# Designing a nanobody against a Rhodobacterales transcription elongation factor

Target, a Rhodobacterales transcription elongation factor or one domain of it: MDKQALKAAMLALEAAELQEAREHYEAYLQESRLAENEPHERDEMASARIAADLAHGFDAPIHDHEAKIMALRDMDFAPRDSVGPGAVVSWNGRNFVVAVATQRFEVDGETYMGISMDSPVYRKIDGLAAGETFEMNGIEITLDRVV

Starting nanobody (VHH): EVQLVESGGGLVQAGDSLRLSCTASGRTSDIDATAWFRQAPGKEREFVSVIMFLFGGADYADSVRGRFSISADSAKNTVYLQMNSLKPEDTAVYYCAVDTKWDFGWLDSASDYDHWGQGTQVTVSS

The two are predicted to dock like this:
């Protein structure tokens, strides 16, 4: 219920980010039309230039958001008693979702941020329950909620 | 102690790109996030972007999302801000900042950061 609305919000967030990344890339291609306007030009140099432009950062955000969407789709957001994939965890008045890294977002007036399952924080909290503590860099933190 | 040096600022025209660098030295192993803030003349310092090493992600202010990209080279202890499609309203002094407190805040407020660089000027003309 609450968790399914959260999953839908995260998918919508990543879909919006993907759309923005695609629009930025398309605008770049329009500005770069000079190479595409050469009649009969089909050589390997033009292909290499386009590939180099994509490698320099227009393609990476698209692939990153596509991967996050795929991961979210396959993830089980059913309520949990311990930290694991799809869990909502809270500490110090802040809410985090163990899934993919995201910007901050709001659902029903509460603010959340997604954290990556490859993150150092996840390695420390994986399997913990509400009321349990973890330490990072000498700082002890108590999990207030796990759902 | 952590020390931060920004570089890469300059004068460019609208539509141009520029890449800023923030190189950290000292006790860099304590850094859990590096952010960029900016301050235009007569305005308050505002959040631009953060790379969050503990959470494994990045975030951006709405005004720069889609145009700016933050990245890191851990071998050089350097964080970059790639700024594309620059506009005159991007004109500001850009500051890098790091969090070493590990209090796991949202990292979008200046008070979340305990070490700051001296800033680098970016000027975007029409």
């Amino acid at each position: 219920m609450d968790k399914q609305a959260l999953k839908a919000a995260m998918l919508a967030l990543e879909a919006a980010e993907l759309q923005e990344a695609r629009e930025h890339y398309e605008a770049y291609l329009q500005e770069s039309r000079l190479a595409e306007n050469e009649p009969h030009e089909r050589d390997e140099m033009a292909s290499a230039r386009i590939a180099a432009d994509l490698a320099h950062g227009f393609d990476a955000p698209i692939h990153d958001h596509e991967a996050k969407i795929m991961a979210l789709r396959d993830m089980d957001f059913a309520p949990r008693d311990s930290v694991g994939p799809g869990a909502v965890v809270s500490w110090n008045g802040r809410n985090f979702v163990v899934a993919v890294a995201t910007q901050r977002f709001e659902v029903d007036g509460e603010t959340y941020m997604g954290i990556s399952m490859d993150s150092p924080v996840y390695r420390k909290i994986d399997g913990l329950a509400a009321g349990e503590t973890f330490e990072m860099n000498g700082i002890e933190i108590t999990l207030d909620r796990v759902v | 102690e952590v020390q931060l040096v920004e570089s890469g600022g300059g004068l460019v025209q609208a539509g141009d790109s520029l890449r800023l660098s923030c190189t950290a030295s000292g006790r860099t192993s304590d850094i859990d996030a590096t952010a960029w803030f900016r301050q235009a003349p007569g305005k308050e310092r505002e959040f631009v972007s953060v790379i969050m090493f503990l959470f494994g992600g990045a975030d951006y202010a709405d005004s720069v999302r889609g145009r700016f990209s933050i990245s890191a080279d851990s071998a050089k202890n350097t964080v970059y801000l790639q700024m594309n499609s620059l506009k005159p309203e991007d004109t500001a002094v850009y500051y890098c900042a790091v969090d070493t407190k590990w209090d796991f805040g949202w990292l979008d407020s200046a008070s979340d950061y305990d070490h700051w660089g001296q800033g680098t000027q970016v000027t975007v003309s029409s």

The target site centres on strands bearing hydrophobic residues, including Trp91, Phe96, Met113, Ile115 and Met136, together with helical Val121. Arg94, Gln103, Arg104 and Asn137 offer polar partners. The nanobody engages mainly through CDR2 and CDR3. Numbering runs sequentially along each chain and follows no antibody scheme.

All structures and binding outcomes here are computed predictions, not measurements. Each step edits the reference, meaning the best design so far, and is compared with it.

## The Arg104 edge and the hydrophobic face

Step 1, D30H/D108E, ranks lower than the starting design. Binder Asp30 in CDR1 only grazes target Asn137, while Asp108 in CDR3 forms a salt bridge with target Arg104. The variant cannot be placed reliably, and this step cannot say which edit is responsible.

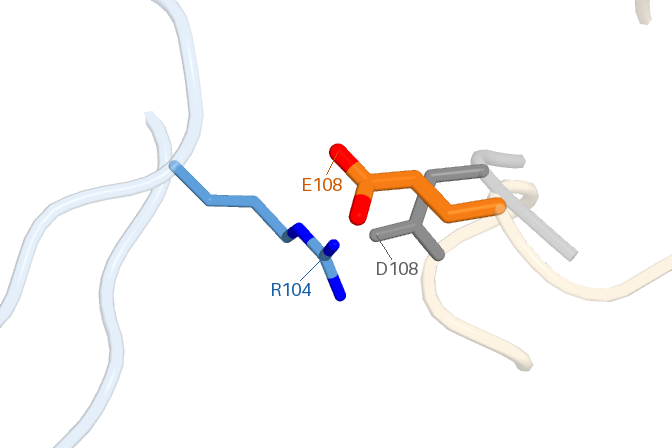
D108E beside target Arg104, with the old side chain gray, the new one orange and the target blue. Dashes in these pictures mark polar contacts in a single prediction; the description keeps to bonds found in a majority of the models.

Step 2, F55M, leaves the ranking about level, so the reference stands. In CDR2, methionine keeps phenylalanine's packing against target Phe96 and Ile115 but loses Val121 and the backbone hydrogen bond with Ser116. A flexible hydrophobic side chain appears adequate here.

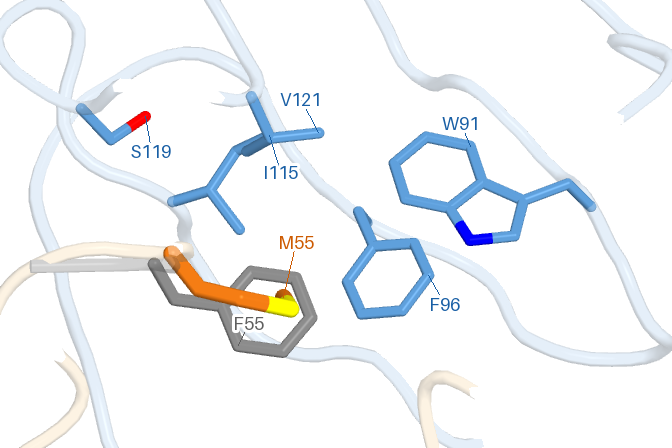
F55M among target Trp91, Phe96, Ile115 and Val121.

With D99N/W102F in step 3, the modelled interface improves greatly, and both CDR3 edits enter the reference. Binder Trp102 lies against target Met136, Asn137 and Ile139, whereas the smaller Phe102 settles among Trp91, Val121, Phe134, Met136 and Ile141. Position 99 has no persistent target contact before or after. Although the new packing is conspicuous, either edit could account for the gain.

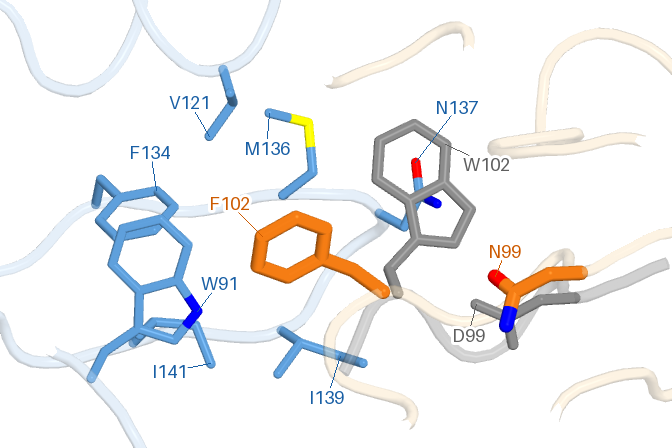
W102F and D99N, with target Trp91, Val121, Phe134, Met136 and Ile141.

Step 4, T100H/F104M, makes no appreciable difference and is dropped. Binder position 100 bonds to target Asn137 through the backbone with either side chain. Nearby in CDR3, Met104 replaces a marginal contact with target Arg94 by a backbone hydrogen bond.

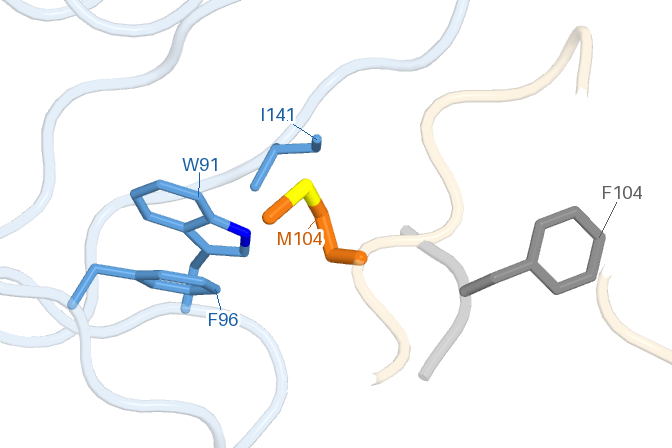
F104M near target Trp91, Phe96 and Ile141.

## CDR3 across the strands

Step 5, W106E, gives a far poorer predicted binder and is discarded. Binder Trp106 rests against target Arg94, Phe96, Arg104, Thr111 and Met113. Glutamate holds no stable contact, and the nanobody docks differently. Despite the arginines, this surface seems to need a broad ring more than a negative charge.

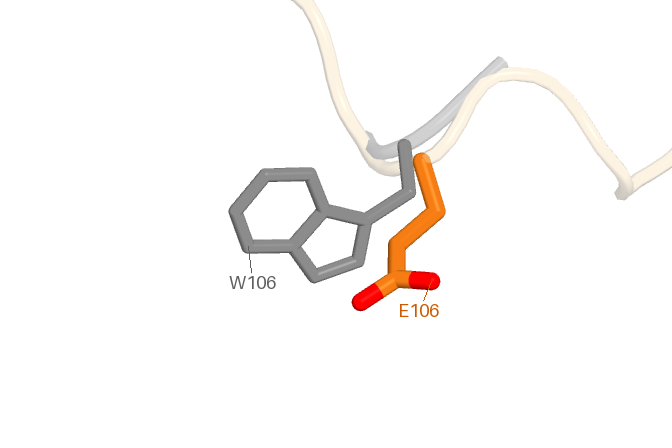
W106E, with the old binder laid onto the new pose.

In step 6, D108E alone is predicted to bind more weakly and is not kept. The salt bridge to target Arg104 disappears, and binder Phe55 loses target Ile115. Since the charge is unchanged, glutamate's extra methylene probably misplaces the carboxylate. This edit could also explain step 1.

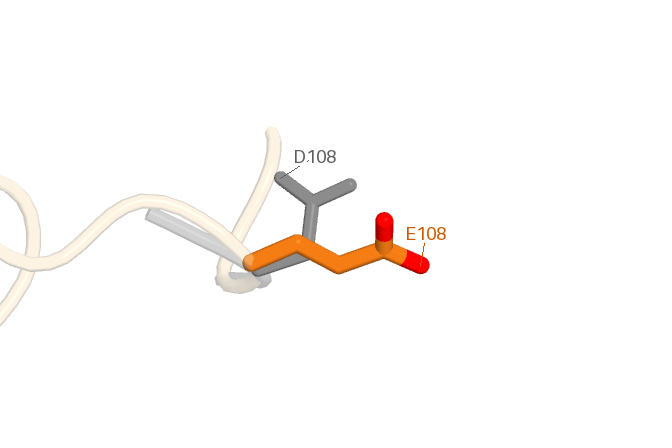
D108E, with the old binder laid onto the new pose.

Step 7, the reversion F102W, ranks about the same, so Phe102 stays. Tryptophan leaves the hydrophobic cluster and merely brushes target Ile139, while binder Phe104 picks up target Trp91 and Met136, perhaps compensating. This variant differs from the start only by D99N, suggesting that Asn99 supplies much of the gain in step 3. Target contacts do not explain how.

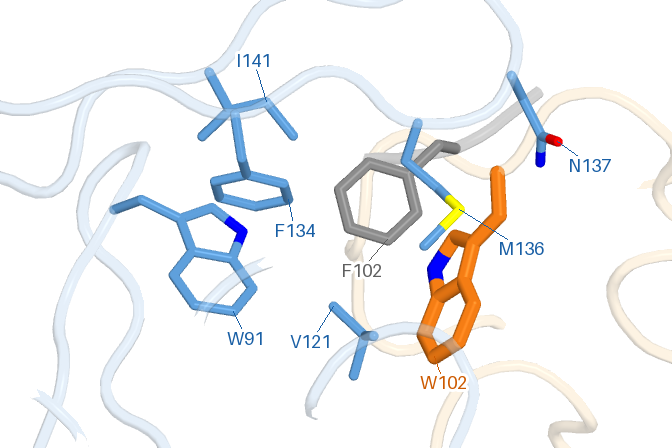
F102W near target Trp91, Val121, Phe134, Met136 and Ile141.

## CDR2 around Val121 and Gln103

Step 8, L54K, ranks higher and becomes the reference. Like leucine, lysine packs against target Pro120 and Met136 and shares a backbone hydrogen bond with Val121, though the bond to Ser119 is lost. Its long aliphatic stem may preserve packing while its charged tip favors water, but the contacts give no clear reason for the gain.

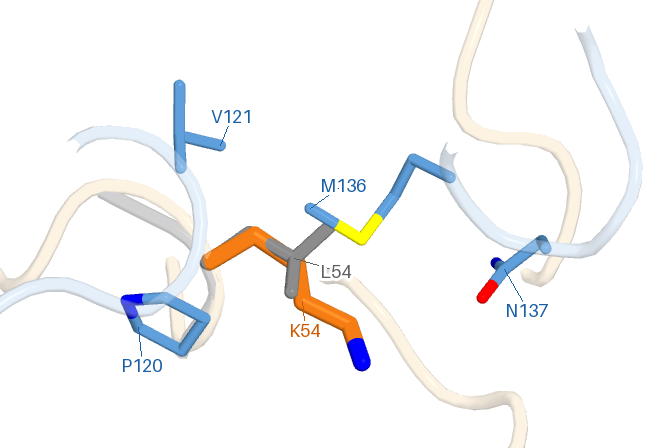
L54K beside target Pro120, Val121, Met136 and Asn137.

With K54I/W106D in step 9, the modelled interface deteriorates sharply, and neither edit is kept. The nanobody shifts, taking its position 54 from target Pro120 and Met136 to Trp91, Arg94 and Phe96. Binder Asp106 retains none of tryptophan's packing. The resemblance to step 5 points to W106D, although K54I may contribute.

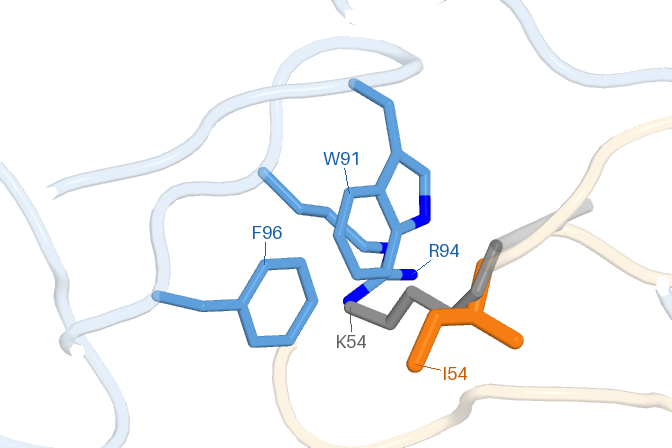
K54I near target Trp91, Arg94 and Phe96, with the old binder laid onto the new pose.

Step 10, F55L, is a comparable predicted binder, and Phe55 remains. Leucine still reaches target Trp91, Phe96, Ile115 and Val121, giving up Met113 and the Ser116 backbone bond. As with methionine, hydrophobic bulk seems to matter more than aromaticity.

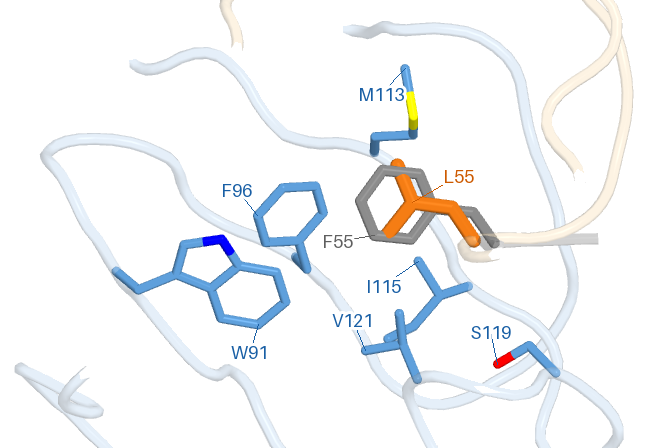
F55L among target Trp91, Phe96, Met113, Ile115 and Val121.

The ranking hardly moves for D30H/A58Q in step 11, and the reference is unchanged. In CDR1, His30 keeps the backbone hydrogen bond to target Asn137 and adds packing against it. In CDR2, Gln58 loses alanine's faint contact with target Thr102 and Gln103. Both positions look tolerant, unless their effects cancel.

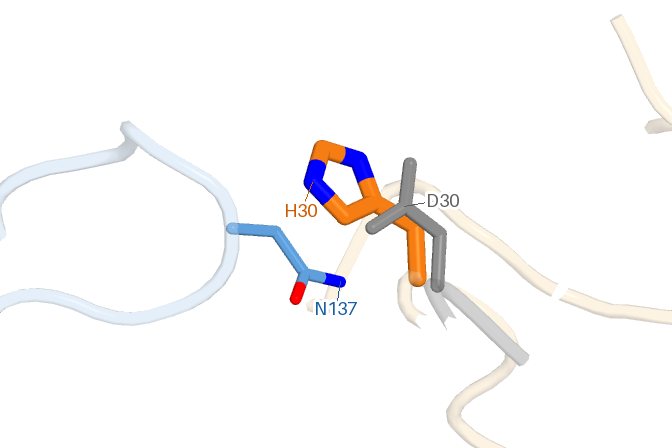
D30H beside target Asn137.

Step 12, F53I/G57D, ranks far lower and is discarded. Binder Phe53 and Gly57 only skim target Pro120 and Ala101, respectively, yet the variant has no dependable docking arrangement. Such light contacts explain little. Losing the ring or glycine's flexibility may distort CDR2.

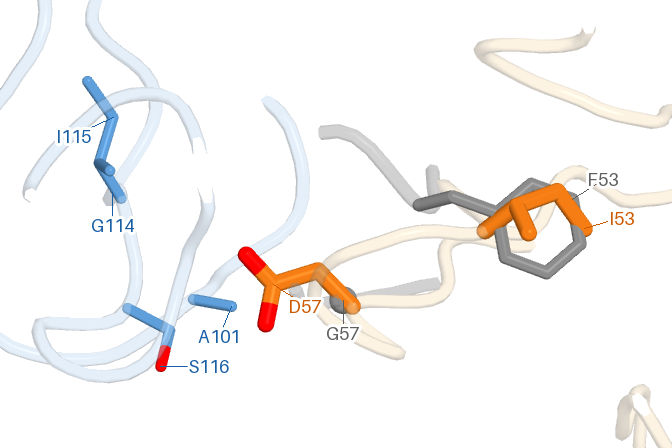
F53I and G57D laid onto the earlier pose, near target Ala101, Gly114, Ile115 and Ser116.

Step 13, D59S, is predicted to bind more tightly and becomes the reference. Both side chains pack against target Gln103, so no new contact accounts for the result. A small neutral residue may be easier to shield from water than a carboxylate.

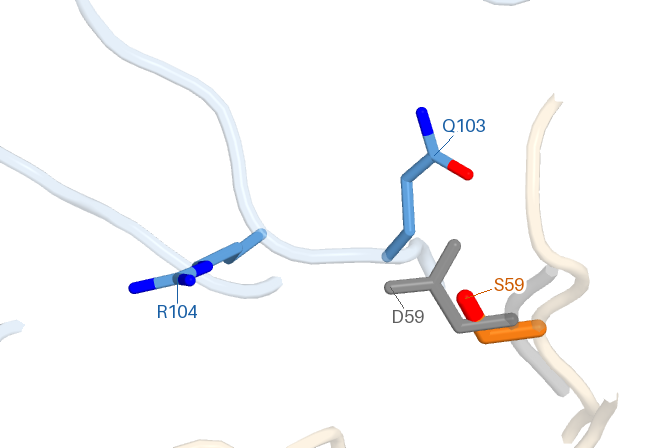
D59S beside target Gln103 and Arg104.

## Both loops around Met136, Met113 and Trp91

Step 14, K54Y/F102P, is a much poorer predicted binder and is dropped. Binder Tyr54 keeps the contacts with target Pro120, Val121 and Met136 but lacks the hydrogen bond that Lys54 now makes to Asn137. Binder Pro102 leaves the cluster around target Phe134 for Ile139, and binder Asp103 loses its bond to target Asn92. Because Trp102 leaves that cluster without penalty, proline's backbone constraint is a plausible cause, but the edits are not separated.

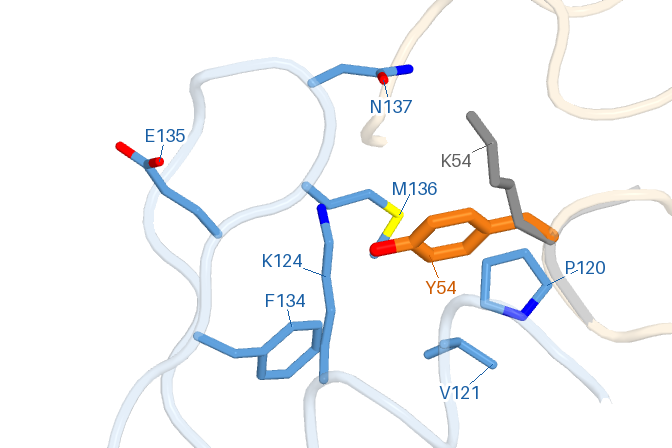
K54Y near target Pro120, Val121, Met136 and Asn137.

In step 15, F55P ranks far below the reference, which stands. Binder Phe55 contacts target Trp91, Phe96, Met113, Ile115 and Val121 and bonds to the Ser116 backbone, whereas the proline variant finds no reliable placement. Methionine and leucine lose that bond harmlessly, so proline's short reach and rigid backbone are likelier causes.

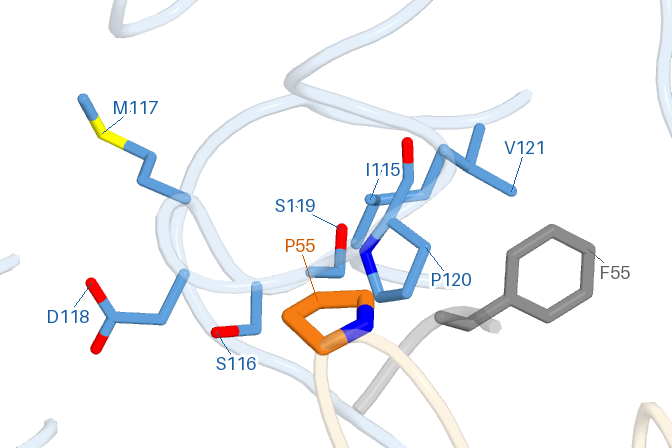
F55P laid onto the earlier pose, beside target Ile115 through Val121.

Step 16, L107F, leaves predicted binding essentially unchanged and is not adopted. In CDR3, Leu107 has no lasting target contact, while phenylalanine reaches target Met113. Extra hydrophobic contact need not raise the ranking.

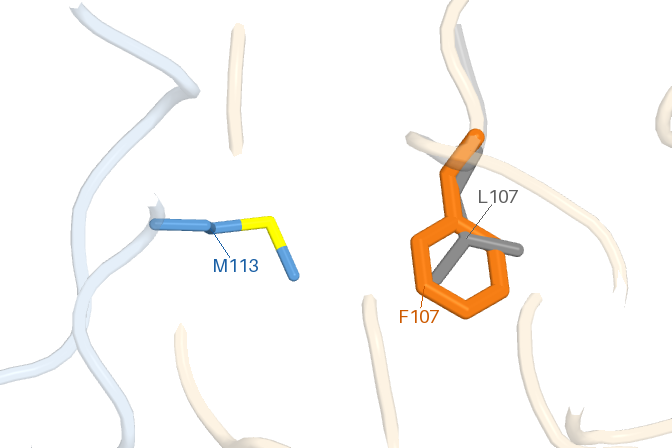
L107F beside target Met113.

The modelled interface deteriorates severely with M52L/D103S in step 17, and the pair is discarded. Binder Met52 only grazes target Thr102 and Met113. Binder Asp103, however, hydrogen-bonds to target Trp91 and Asn92, packs against Asn92 and Ile141, and forms a salt bridge with Arg94. The variant's placement is uncertain. Loss of the carboxylate is the likelier cause, though M52L cannot be excluded.

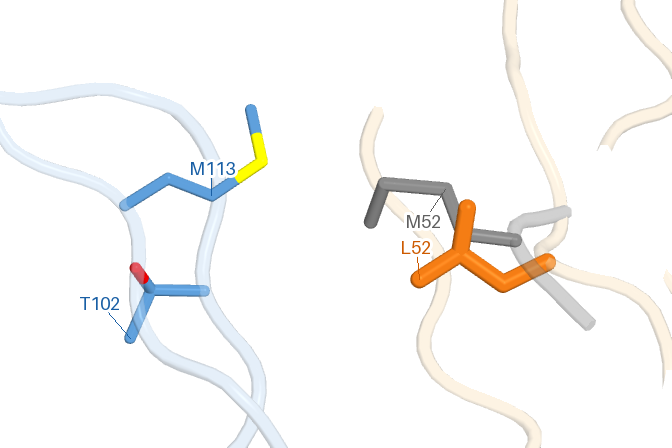
M52L laid onto the earlier pose, near target Thr102 and Met113.

Step 18, D103N/D108T, is predicted to bind far more weakly and is not kept. The edits remove the charges that pair with target Arg94 and Arg104, and no trustworthy pose emerges. Together with steps 6 and 17, this suggests that the salt bridges matter, although Asp103 is never edited alone.

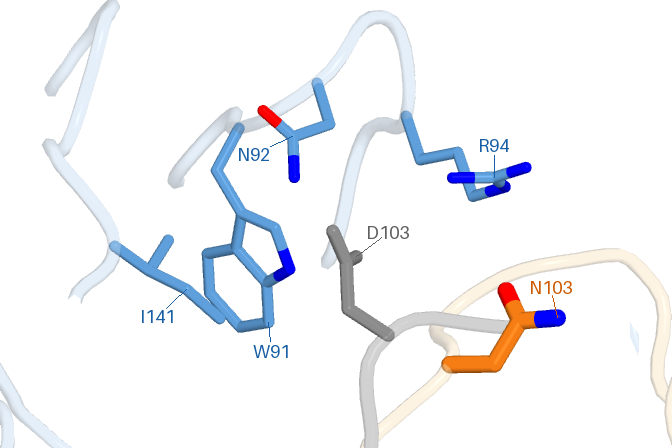
D103N laid onto the earlier pose, among target Trp91, Asn92, Arg94 and Ile141.

## The whole interface

The best design, from step 13, carries L54K/D59S/D99N/W102F. It ranks far higher than the start, and its interface is predicted with confidence.

Final sequence: EVQLVESGGGLVQAGDSLRLSCTASGRTSDIDATAWFRQAPGKEREFVSVIMFKFGGASYADSVRGRFSISADSAKNTVYLQMNSLKPEDTAVYYCAVNTKFDFGWLDSASDYDHWGQGTQVTVSS

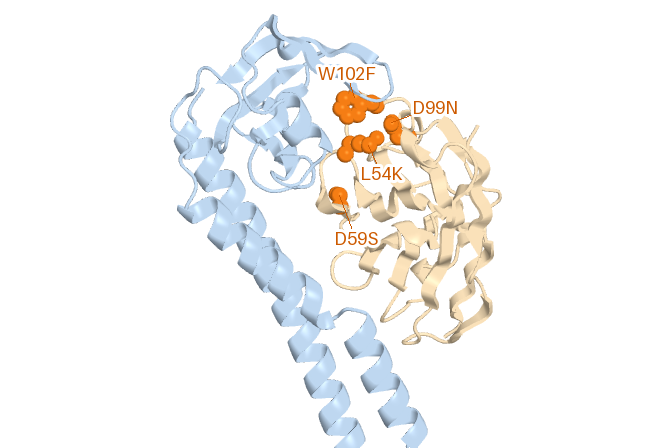
The final complex, with the target pale blue, the binder pale orange and side chains that differ from the start as orange spheres.

The predictions favor a hydrophobic centre flanked by acidic side chains. Binder Trp106 covers the strands around target Phe96 and Met113, and position 55 takes a sizeable hydrophobic residue, whether phenylalanine, leucine or methionine. Position 102 accepts phenylalanine or tryptophan. Binder Asp103 and Asp108 pair with target Arg94 and Arg104, while framework Arg65, never edited, pairs with target Glu17.

Elsewhere on the binder, the predictions favor Lys54, Ser59 and, by indirect comparison, Asn99. They disfavor an acid at 106, glutamate at 108 and proline at 55. Paired edits also warn against proline at 102, neutralizing Asp103, and replacing Phe53 and Gly57 together.